Editing an antibody against a rhodanese domain-containing protein

An aspartate on a helix was the most distinctive residue of this site, with several antibody side chains gathered around its negative charge. It belonged to the target, a rhodanese domain-containing protein from jawed vertebrates, and the binder was an antibody Fv. All structures and all effects on binding described here were computed, not measured.

Target sequence: MADCLILNVFCVDSEVSYKQLKTMFPSSSIQLFDVRNPDEFEAGHIPGSTNVPLGELQEALRLSSDQFKQRFGVRAPHKEDSSIVVYCQRGRRSATALDIMWALGFSRARHYAGGYSDWVQREEQ

Starting design: VH: QITLKESGPTLVKPTQTLTLTCTVSGFSLTKYSVHWIRQPPGKALEWLGVIYTKGSTRYNAAFMSRLTITKDNSKNQVVLTMNNMDPVDTATYYCARKSPDTNAFDYWGQGTLVTVSS VL: DIQMTQSPSSLSASVGDRVTITCKASQDIYDELAWYQQKPGKAPKLLIYDNDERYTGVPDRFSGSGYGTDFTFTISSLQPEDIATYFCQQSLSRSTTFGQGTKLEIK

In silico complex, binder last:
Amino acid sequence: MADCLILNVFCVDSEVSYKQLKTMFPSSSIQLFDVRNPDEFEAGHIPGSTNVPLGELQEALRLSSDQFKQRFGVRAPHKEDSSIVVYCQRGRRSATALDIMWALGFSRARHYAGGYSDWVQREEQ
Amino acid sequence: QITLKESGPTLVKPTQTLTLTCTVSGFSLTKYSVHWIRQPPGKALEWLGVIYTKGSTRYNAAFMSRLTITKDNSKNQVVLTMNNMDPVDTATYYCARKSPDTNAFDYWGQGTLVTVSS
Amino acid sequence: DIQMTQSPSSLSASVGDRVTITCKASQDIYDELAWYQQKPGKAPKLLIYDNDERYTGVPDRFSGSGYGTDFTFTISSLQPEDIATYFCQQSLSRSTTFGQGTKLEIK
């Protein structure tokens, strides 16, 4: 847990590092969303991720739980979930995705800022 | 060296089916999606559709009833089939690949002009 | 579909002039926009992606700015070789769309 020196209150980091992401995979509760376009996702993606393209994200998050599951094949995220991680190629689209999710009340959502580029580089080591 | 090249007929009669082949080199169709885009003379580019790396497709809604895109990964070929051609379909047809780094079309074929007339 | 509308449809300018072209999206596309140059009889050439990132080898006189629905493409000092048609493209949706183009001529 990181303390926020400015506010002297609990702060939630908006970013997840590669190392943090790797430790979350043993948990079956991680919800990892790839906000890239389908052609990028099909070319290669983080194992266990679900493709929810940025241009569809707001609509997708307003679906009922059943509709989301039917459309994406995974359970819908809940607004209080602390296990939501989004990523894209290099962090720009996923930062935008985070703003969308926070505005919709998914206040604990975080992003893997290094994105798929960082994932590939790290996994080759 | 990355290349794409469109080939096929340059003249088609109204109502006939157009078939164009995009032959790629220098990259794998298992790693990059290929898009078809056309440009009527003097007009804007129109995106027609895409075939993704695993073979699924998406089409522009204005054309989806008469478009089919297929590919053969081993032959480095992507094929556009467009039914019921009309003179308004006269255009230069391009294939292009999409770069994951830019999320934009970084390599295009030279294009092939297809004229639809009696 | 997300409609992209460019302005102006054509323009003439002198060598050394600052040229601006605008592109409007029918809905919020954040910064998911690219700019292309197309010379007569040639395929488009990528200049700008993600609204403000220059593609490899693109001279620094070309730039993009904007966010949301309103975007601007700028040539800071027009050169004779910049005669072309310029297009914007939204890269947000699976069904990508292009602006109608702006034809740039040298006086």
């Amino acid at each position: 847990m990181a303390d926020c020196l400015i506010l002297n209150v609990f702060c939630v980091d908006s970013e997840v590092s590669y190392k943090q992401l790797k430790t979350m995979f043993p948990s079956s509760s991680i919800q990892l969303f790839d906000v890239r376009n389908p052609d990028e996702f099909e070319a290669g993606h983080i194992p266990g991720s679900t493709n929810v393209p940025l241009g569809e994200l707001q609509e997708a998050l307003r679906l009922s739980s059943d509709q989301f599951k039917q459309r994406f094949g995974v359970r819908a995220p809940h607004k209080e979930d602390s296990s939501i991680v989004v990523y894209c190629q290099r962090g720009r689209r996923s930062a935008t995705a985070l703003d969308i999710m926070w505005a919709l009340g998914f206040s604990r959502a975080r992003h893997y800022a290094g994105g798929y580029s960082d994932w590939v580089q790290r996994e080759e080591q | 060296q990355i290349t794409l090249k469109e080939s096929g007929p340059t003249l088609v009669k109204p109502t006939q089916t157009l078939t164009l082949t995009c032959t790629v080199s220098g990259f794998s169709l298992t790693k990059y999606s290929v898009h078809w885009i056309r440009q009527p003379p003097g007009k804007a580019l129109e995106w027609l559709g895409v075939i993704y790396t695993k073979g699924s497709t998406r089409y522009n809604a204005a054309f989806m009833s008469r478009l089919t895109i297929t590919k053969d990964n081993s032959k480095n070929q992507v094929v556009l089939t467009m039914n019921n051609m009309d003179p308004v379909d006269t255009a230069t047809y391009y294939c292009a690949r999409k770069s994951p780094d830019t999320n934009a079309f970084d390599y295009w074929g030279q294009g092939t002009l297809v004229t639809v007339s009696s | 579909d997300i409609q992209m509308t460019q302005s102006p449809s054509s323009l003439s300018a002198s060598v050394g002039d600052r040229v601006t072209i605008t592109c409007k999206a029918s809905q919020d596309i954040y910064d998911e926009l690219a700019w292309y140059q197309q010379k007569p009889g040639k395929a488009p050439k990528l200049l700008i992606y993600d609204n403000d990132e220059r593609y490899t080898g693109v001279p620094d006189r070309f730039s993009g700015s904007g966010y949301g629905t309103d975007f601007t493409f700028t040539i800071s000092s027009l050169q004779p070789e910049d005669i072309a048609t310029y297009f914007c493209q939204q890269s947000l949706s699976r069904s990508t769309t292009f602006g109608q183009g702006t034809k740039l001529e040298i006086k």

The prefixes H: and L: mark the binder's heavy and light chains, and residues without a prefix belong to the target. Numbering is sequential along each chain.

In the starting model, the heavy chain faced that aspartate, Asp39, and its acidic neighbours Glu40 and Glu42. The light chain met the basic Arg92 and Arg93, along with a largely nonpolar patch formed by Leu54, Thr96 and Ile100. Each candidate was built from and compared with the current lead, which at first was the starting design.

1. The first candidate carried lysine in place of H:Thr53 and tryptophan in place of H:Asp101. The threonine, in CDR-H2, had hydrogen-bonded with Glu42 and rested against Ala43, while the aspartate, in CDR-H3, had only grazed Gln89 and Arg90. According to the structural model, the pair greatly decreased binding. No reliable bound arrangement emerged. Losing the threonine's close fit or adding a bulky ring could have been responsible, and both edits were dropped.

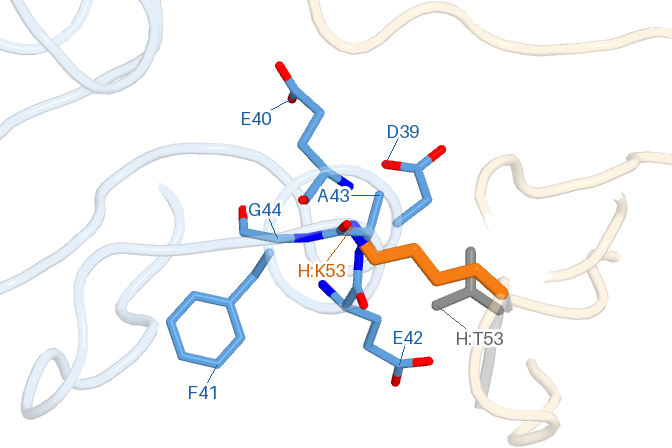
Lysine in place of H:Thr53, overlaid on the earlier pose near Glu42 and Ala43, with the old side chain gray, the new one orange and the target's residues blue. In every panel, a dashed line is a polar contact in that particular model; the description keeps to bonds found in a majority of the models.

2. Next came arginine in place of both H:Ser33 in CDR-H1 and H:Ser56 in CDR-H2. These serines had hydrogen-bonded to Asp39 and Glu42, respectively. As for predicted binding, the double edit hurt it badly, and the antibody could not be placed with confidence. Positive charge might seem suited to an acidic surface, but arginine may have been too long for a spot where a small hydroxyl already reached its partner.

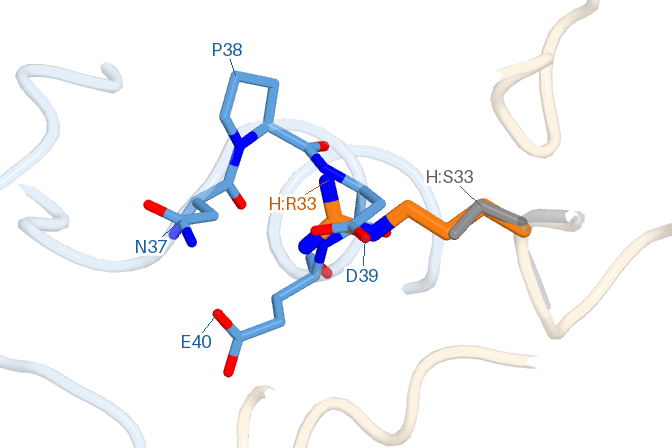
Arginine in place of H:Ser33, overlaid on the earlier pose beside Asn37, Pro38, Asp39 and Glu40.

3. This candidate combined arginine in place of H:Lys31 in CDR-H1 with lysine in place of H:Tyr52 in CDR-H2. The original lysine had brushed Ala43, and the tyrosine had lain across Pro38, Asp39 and Glu42. According to the prediction, the variant bound far worse than the current lead. Its contacts were too uncertain to read. A slender lysine may have replaced the tyrosine's flat surface poorly, although neither edit was tested alone.

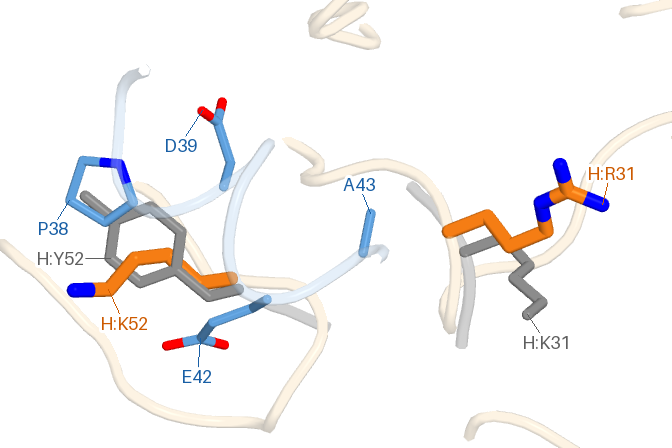
Lysine in place of H:Tyr52 and arginine in place of H:Lys31, overlaid on the earlier pose with Pro38, Asp39, Glu42 and Ala43.

4. Phenylalanine in place of H:Lys31 was paired with glutamate in place of L:Ser93 in CDR-L3. The lysine had scarcely reached Ala43, and the serine had made no lasting contact with the target. Versus the current lead, this variant was predicted to be much the weaker binder. It yielded no trustworthy complex, and the sparse original contacts did not explain so large a loss.

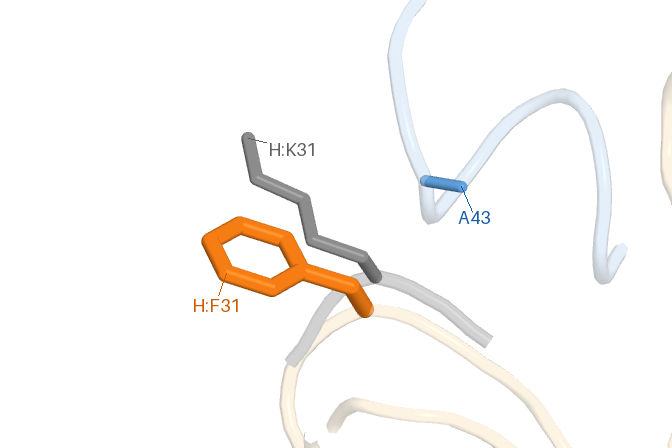
Phenylalanine in place of H:Lys31, near Ala43.

5. A single edit put tyrosine in place of H:Lys98, a CDR-H3 residue that had pressed against Asp39 and formed a salt bridge with it. Against the target, the variant was predicted to perform far worse than the current lead. The model settled on no clear binding position. The edit changed both charge and shape, and one plausible reading was that a broad, rigid ring did not fit the crowded space beside Asp39.

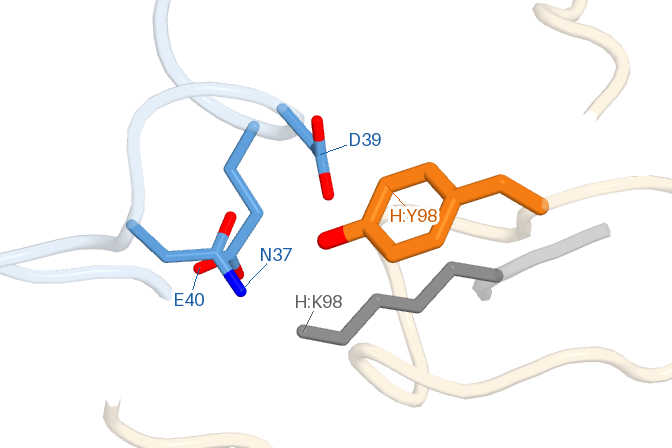
Tyrosine in place of H:Lys98, with Asn37, Asp39 and Glu40.

6. In CDR-L3, glutamine was tried in place of L:Leu92, which had nestled against Leu54 and Gly55. Compared with the current lead, this edit was predicted to reduce affinity sharply. No dependable pose was found. Glutamine is close to leucine in size but ends in a polar amide, so the loss suggested that this patch needed a nonpolar partner. The starting design remained the current lead.

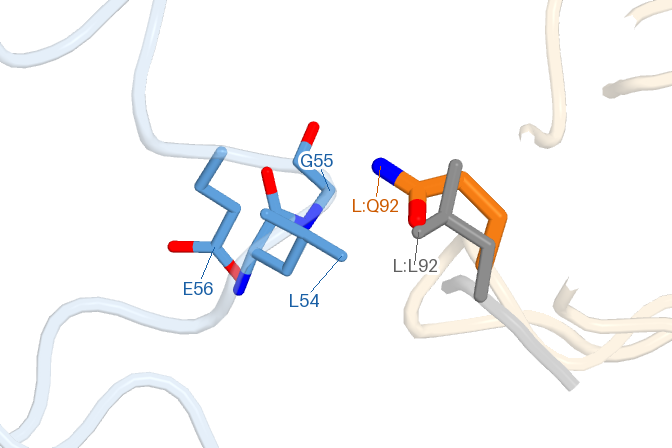
Glutamine in place of L:Leu92, overlaid on the earlier pose beside Leu54, Gly55 and Glu56.

7. This candidate had arginine in place of H:Tyr52, whose ring had covered Pro38, Asp39 and Glu42. According to the structural model, the edit increased binding, and the candidate became the current lead. Arginine kept that packing and added a salt bridge to Asp39. Nearby, the backbones of H:Gly55 and H:Ser56 gained hydrogen bonds to Glu42, while H:Thr53 lost its backbone bond to Glu42 and bonded to the backbone of Ala43. Arginine's flat guanidinium group probably offered both a ring-like surface and a complementary charge, whereas the lysine in candidate 3 lacked that flat surface.

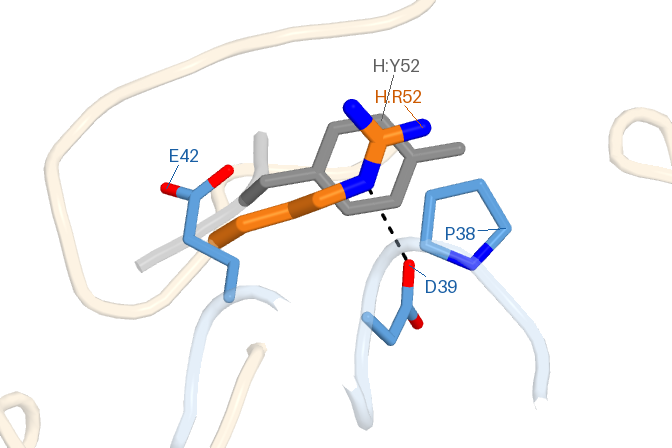
Arginine in place of H:Tyr52, with Pro38, Asp39 and Glu42.

8. Threonine in place of H:Pro100 in CDR-H3 came with serine in place of L:Arg94 in CDR-L3. In the current lead, the proline had lightly touched Glu40, Gln89 and Arg93, while the arginine had leaned on Pro38 and formed a salt bridge with Glu56. As for predicted binding, the pair helped, and both edits were carried forward. The threonine skimmed Glu40, Ala43 and Gln89, the serine only just reached Pro38, and H:Asn103 gained packing against Glu40. With a salt bridge gone, the contacts did not clearly explain the gain, and neither edit could be credited alone.

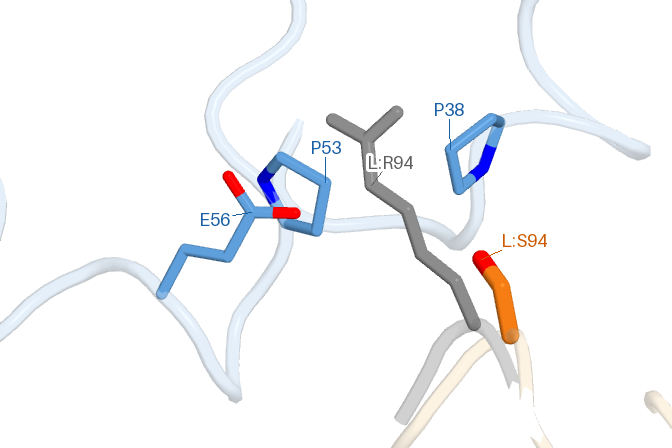
Serine in place of L:Arg94, with Pro38, Pro53 and Glu56.

9. Serine was then tried in place of H:Thr100, which had made only glancing contact with Glu40, Ala43 and Gln89. According to the prediction, the variant bound about as well as the current lead, so threonine stayed. Serine packed against and hydrogen-bonded to Glu40 and Gln89. Elsewhere, H:Asn103 traded its Glu40 packing for a hydrogen bond to Asn37, and L:Asp50 settled against Arg92. The new bonds may have done little more than repay the cost of taking polar groups out of water.

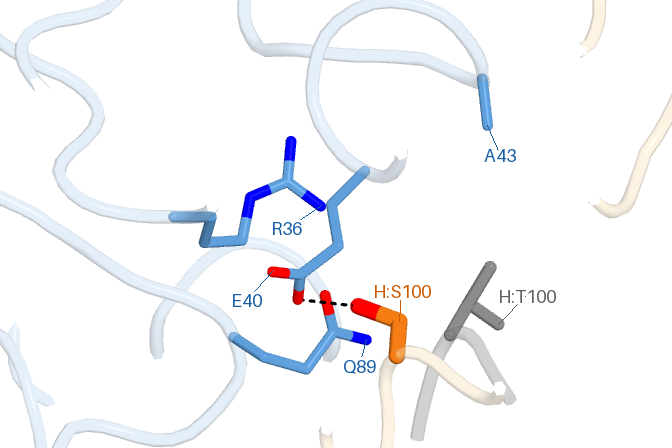
Serine in place of H:Thr100, with Arg36, Glu40, Ala43 and Gln89.

10. In CDR-L2, phenylalanine went in place of L:Asp50, which had formed a salt bridge with Arg90 and a hydrogen bond from its backbone to Arg92. Against the target, the modelled variant performed on par with the current lead and was not kept. The backbone bond survived, and the ring lay against Arg92 and Arg93. L:Glu53 took up a salt bridge to Arg90, while other shifts included lost hydrogen bonds from H:His35 to Asp39 and from L:Ser91 to Asn37. Gains and losses appeared to cancel.

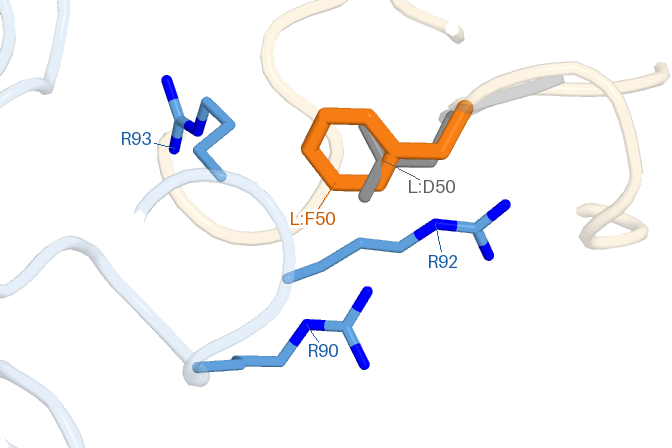
Phenylalanine in place of L:Asp50, with Arg90, Arg92 and Arg93.

11. The next edit was histidine in place of H:Lys54, a CDR-H2 residue that had touched Glu42 and hydrogen-bonded to it through its own backbone. Compared with the current lead, the edit was predicted to preserve affinity, and lysine was retained. Histidine kept those contacts and added a bond to the Glu42 backbone, while Asn37 exchanged L:Ser91 for H:Asn103 as a partner. A position that works largely through its backbone may be fairly indifferent to its side chain.

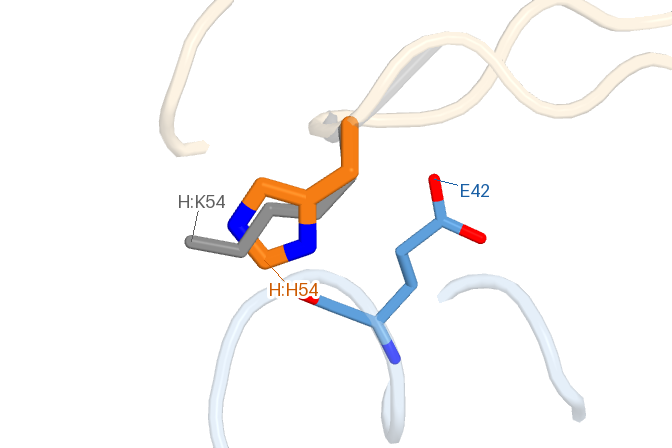
Histidine in place of H:Lys54, beside Glu42.

12. Histidine was also tried in place of L:Ser91 in CDR-L3, whose backbone had hydrogen-bonded to Asn37. Relative to the current lead, predicted affinity stayed about the same, and the edit was set aside. The backbone bond persisted, and H:Asn103 gained its own bond to Asn37. The histidine side chain made no target contact, which probably explained the small effect.

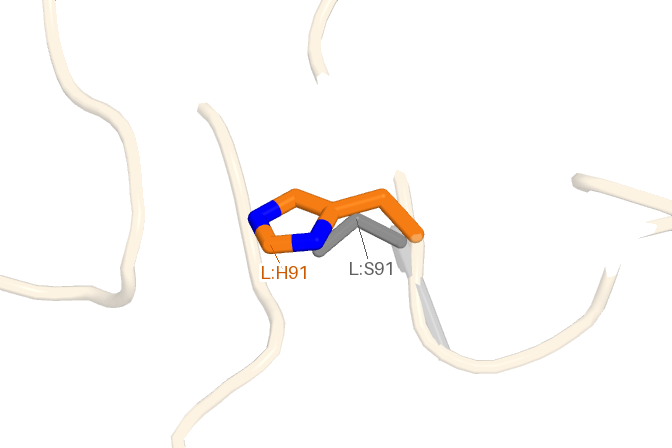
Histidine in place of L:Ser91, with no target residue close enough to be drawn.

13. In CDR-L1, glutamine went in place of L:Glu32, which had rested against Arg93. According to the structural model, this edit increased binding, and the candidate became the current lead. Glutamine lay against Arg93 just as before, so the contacts alone did not account for the gain. The glutamate had formed no salt bridge there, and a neutral amide of similar shape may have been less costly to bury.

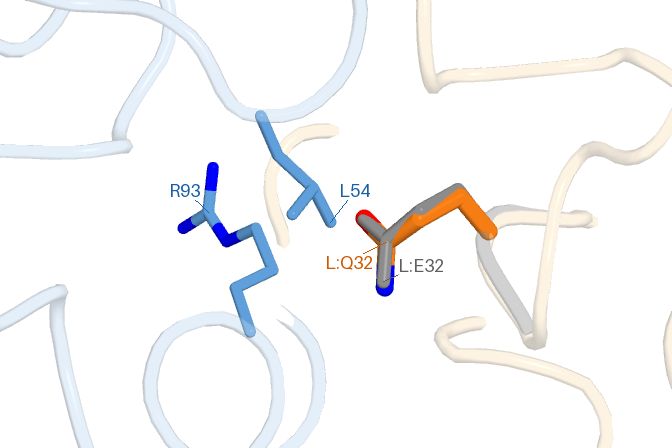
Glutamine in place of L:Glu32, with Leu54 and Arg93.

14. This candidate had leucine in place of H:Lys98, which had both packed against Asp39 and paired with its charge. As for predicted binding, the edit made little difference, and lysine stayed. Leucine kept the packing without the salt bridge. H:Arg52, whose own bridge to Asp39 was absent from the current lead's model, regained it and may have compensated. Leucine perhaps also fitted better than the tyrosine of candidate 5, although that candidate had lacked H:Arg52.

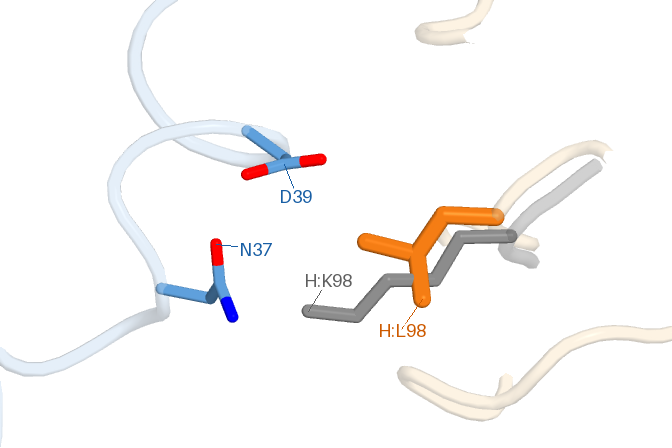
Leucine in place of H:Lys98, with Asn37 and Asp39.

15. Leucine was next put in place of H:Ser33, which had sat against Asp39 and hydrogen-bonded to it. According to the prediction, the variant bound far worse than the current lead. Leucine still touched Asp39 but could not supply the hydrogen bond. H:His35 also lost its bond to Asp39, H:Arg52 its packing against Pro38, and H:Thr53 its bond to the Ala43 backbone. The larger side chain probably pushed its neighbours out of position, consistent with the result for arginine in candidate 2.

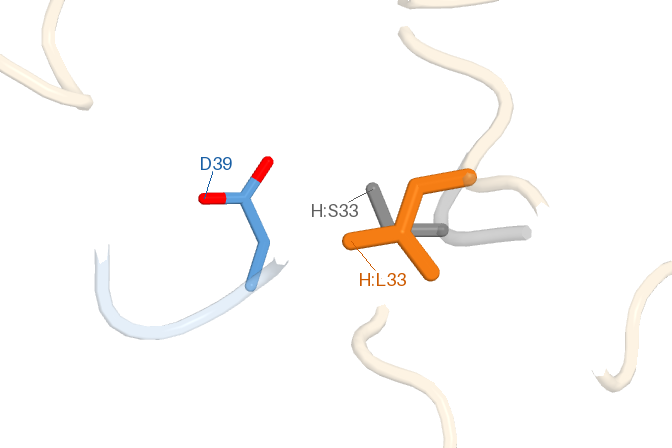
Leucine in place of H:Ser33, beside Asp39.

16. In CDR-L1, leucine went in place of L:Tyr30, whose ring had spanned Leu54, Thr96 and Ile100. Versus the current lead, this variant was expected to be a far weaker binder. Leucine reached Leu54 and Thr96 but not Ile100, and new packing of L:Asp50 against Arg92 did not make up the difference. The patch seemed to need the reach and breadth of the ring as well as nonpolar character.

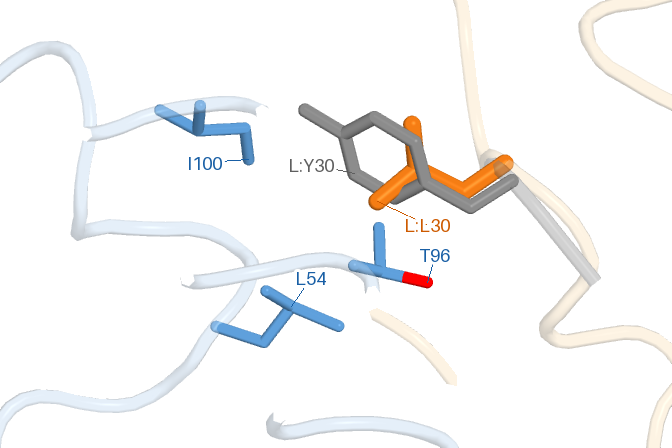
Leucine in place of L:Tyr30, with Leu54, Thr96 and Ile100.

The best design overall was candidate 13, which had a confidently modelled interface and was predicted to bind far better than the start. It carried arginine in place of H:Tyr52, threonine in place of H:Pro100, glutamine in place of L:Glu32 and serine in place of L:Arg94.

Final design: VH: QITLKESGPTLVKPTQTLTLTCTVSGFSLTKYSVHWIRQPPGKALEWLGVIRTKGSTRYNAAFMSRLTITKDNSKNQVVLTMNNMDPVDTATYYCARKSTDTNAFDYWGQGTLVTVSS VL: DIQMTQSPSSLSASVGDRVTITCKASQDIYDQLAWYQQKPGKAPKLLIYDNDERYTGVPDRFSGSGYGTDFTFTISSLQPEDIATYFCQQSLSSSTTFGQGTKLEIK

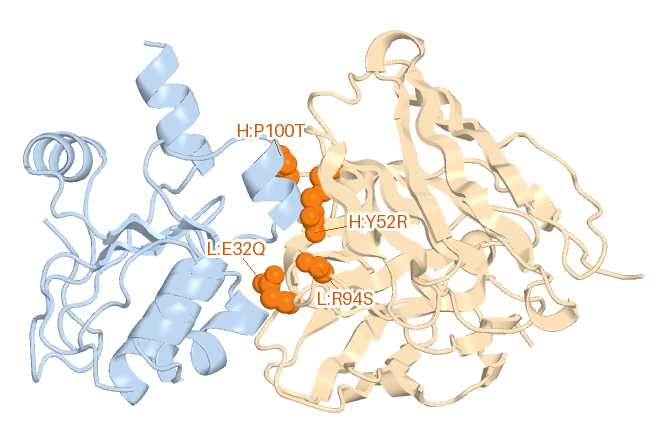
The whole final complex, with the target pale blue, the binder pale orange and the side chains that differ from the start shown as orange spheres.

At the target's acidic helix, the predictions favored a small hydrogen-bonding side chain at H:Ser33, supported by H:His35, and a flat, positively charged one at H:Arg52. The stretch from H:Thr53 to H:Ser56 held Glu42, largely through backbone bonds. H:Lys98 paired with Asp39, though leucine served about as well with H:Arg52 present.

Around Leu54, the predictions favored a broad aromatic ring at L:Tyr30 and a nonpolar side chain at L:Leu92. Acidic light-chain residues met Arg90 and Arg92, but neutral L:Gln32 was preferred against Arg93. H:Thr100 and L:Ser94 were favored as a pair. Extra hydrogen bonds alone did not ensure a predicted gain, and the clearest things to avoid were bulky replacements for H:Ser33 or H:Lys98, a polar replacement for L:Leu92 and a shorter one for L:Tyr30.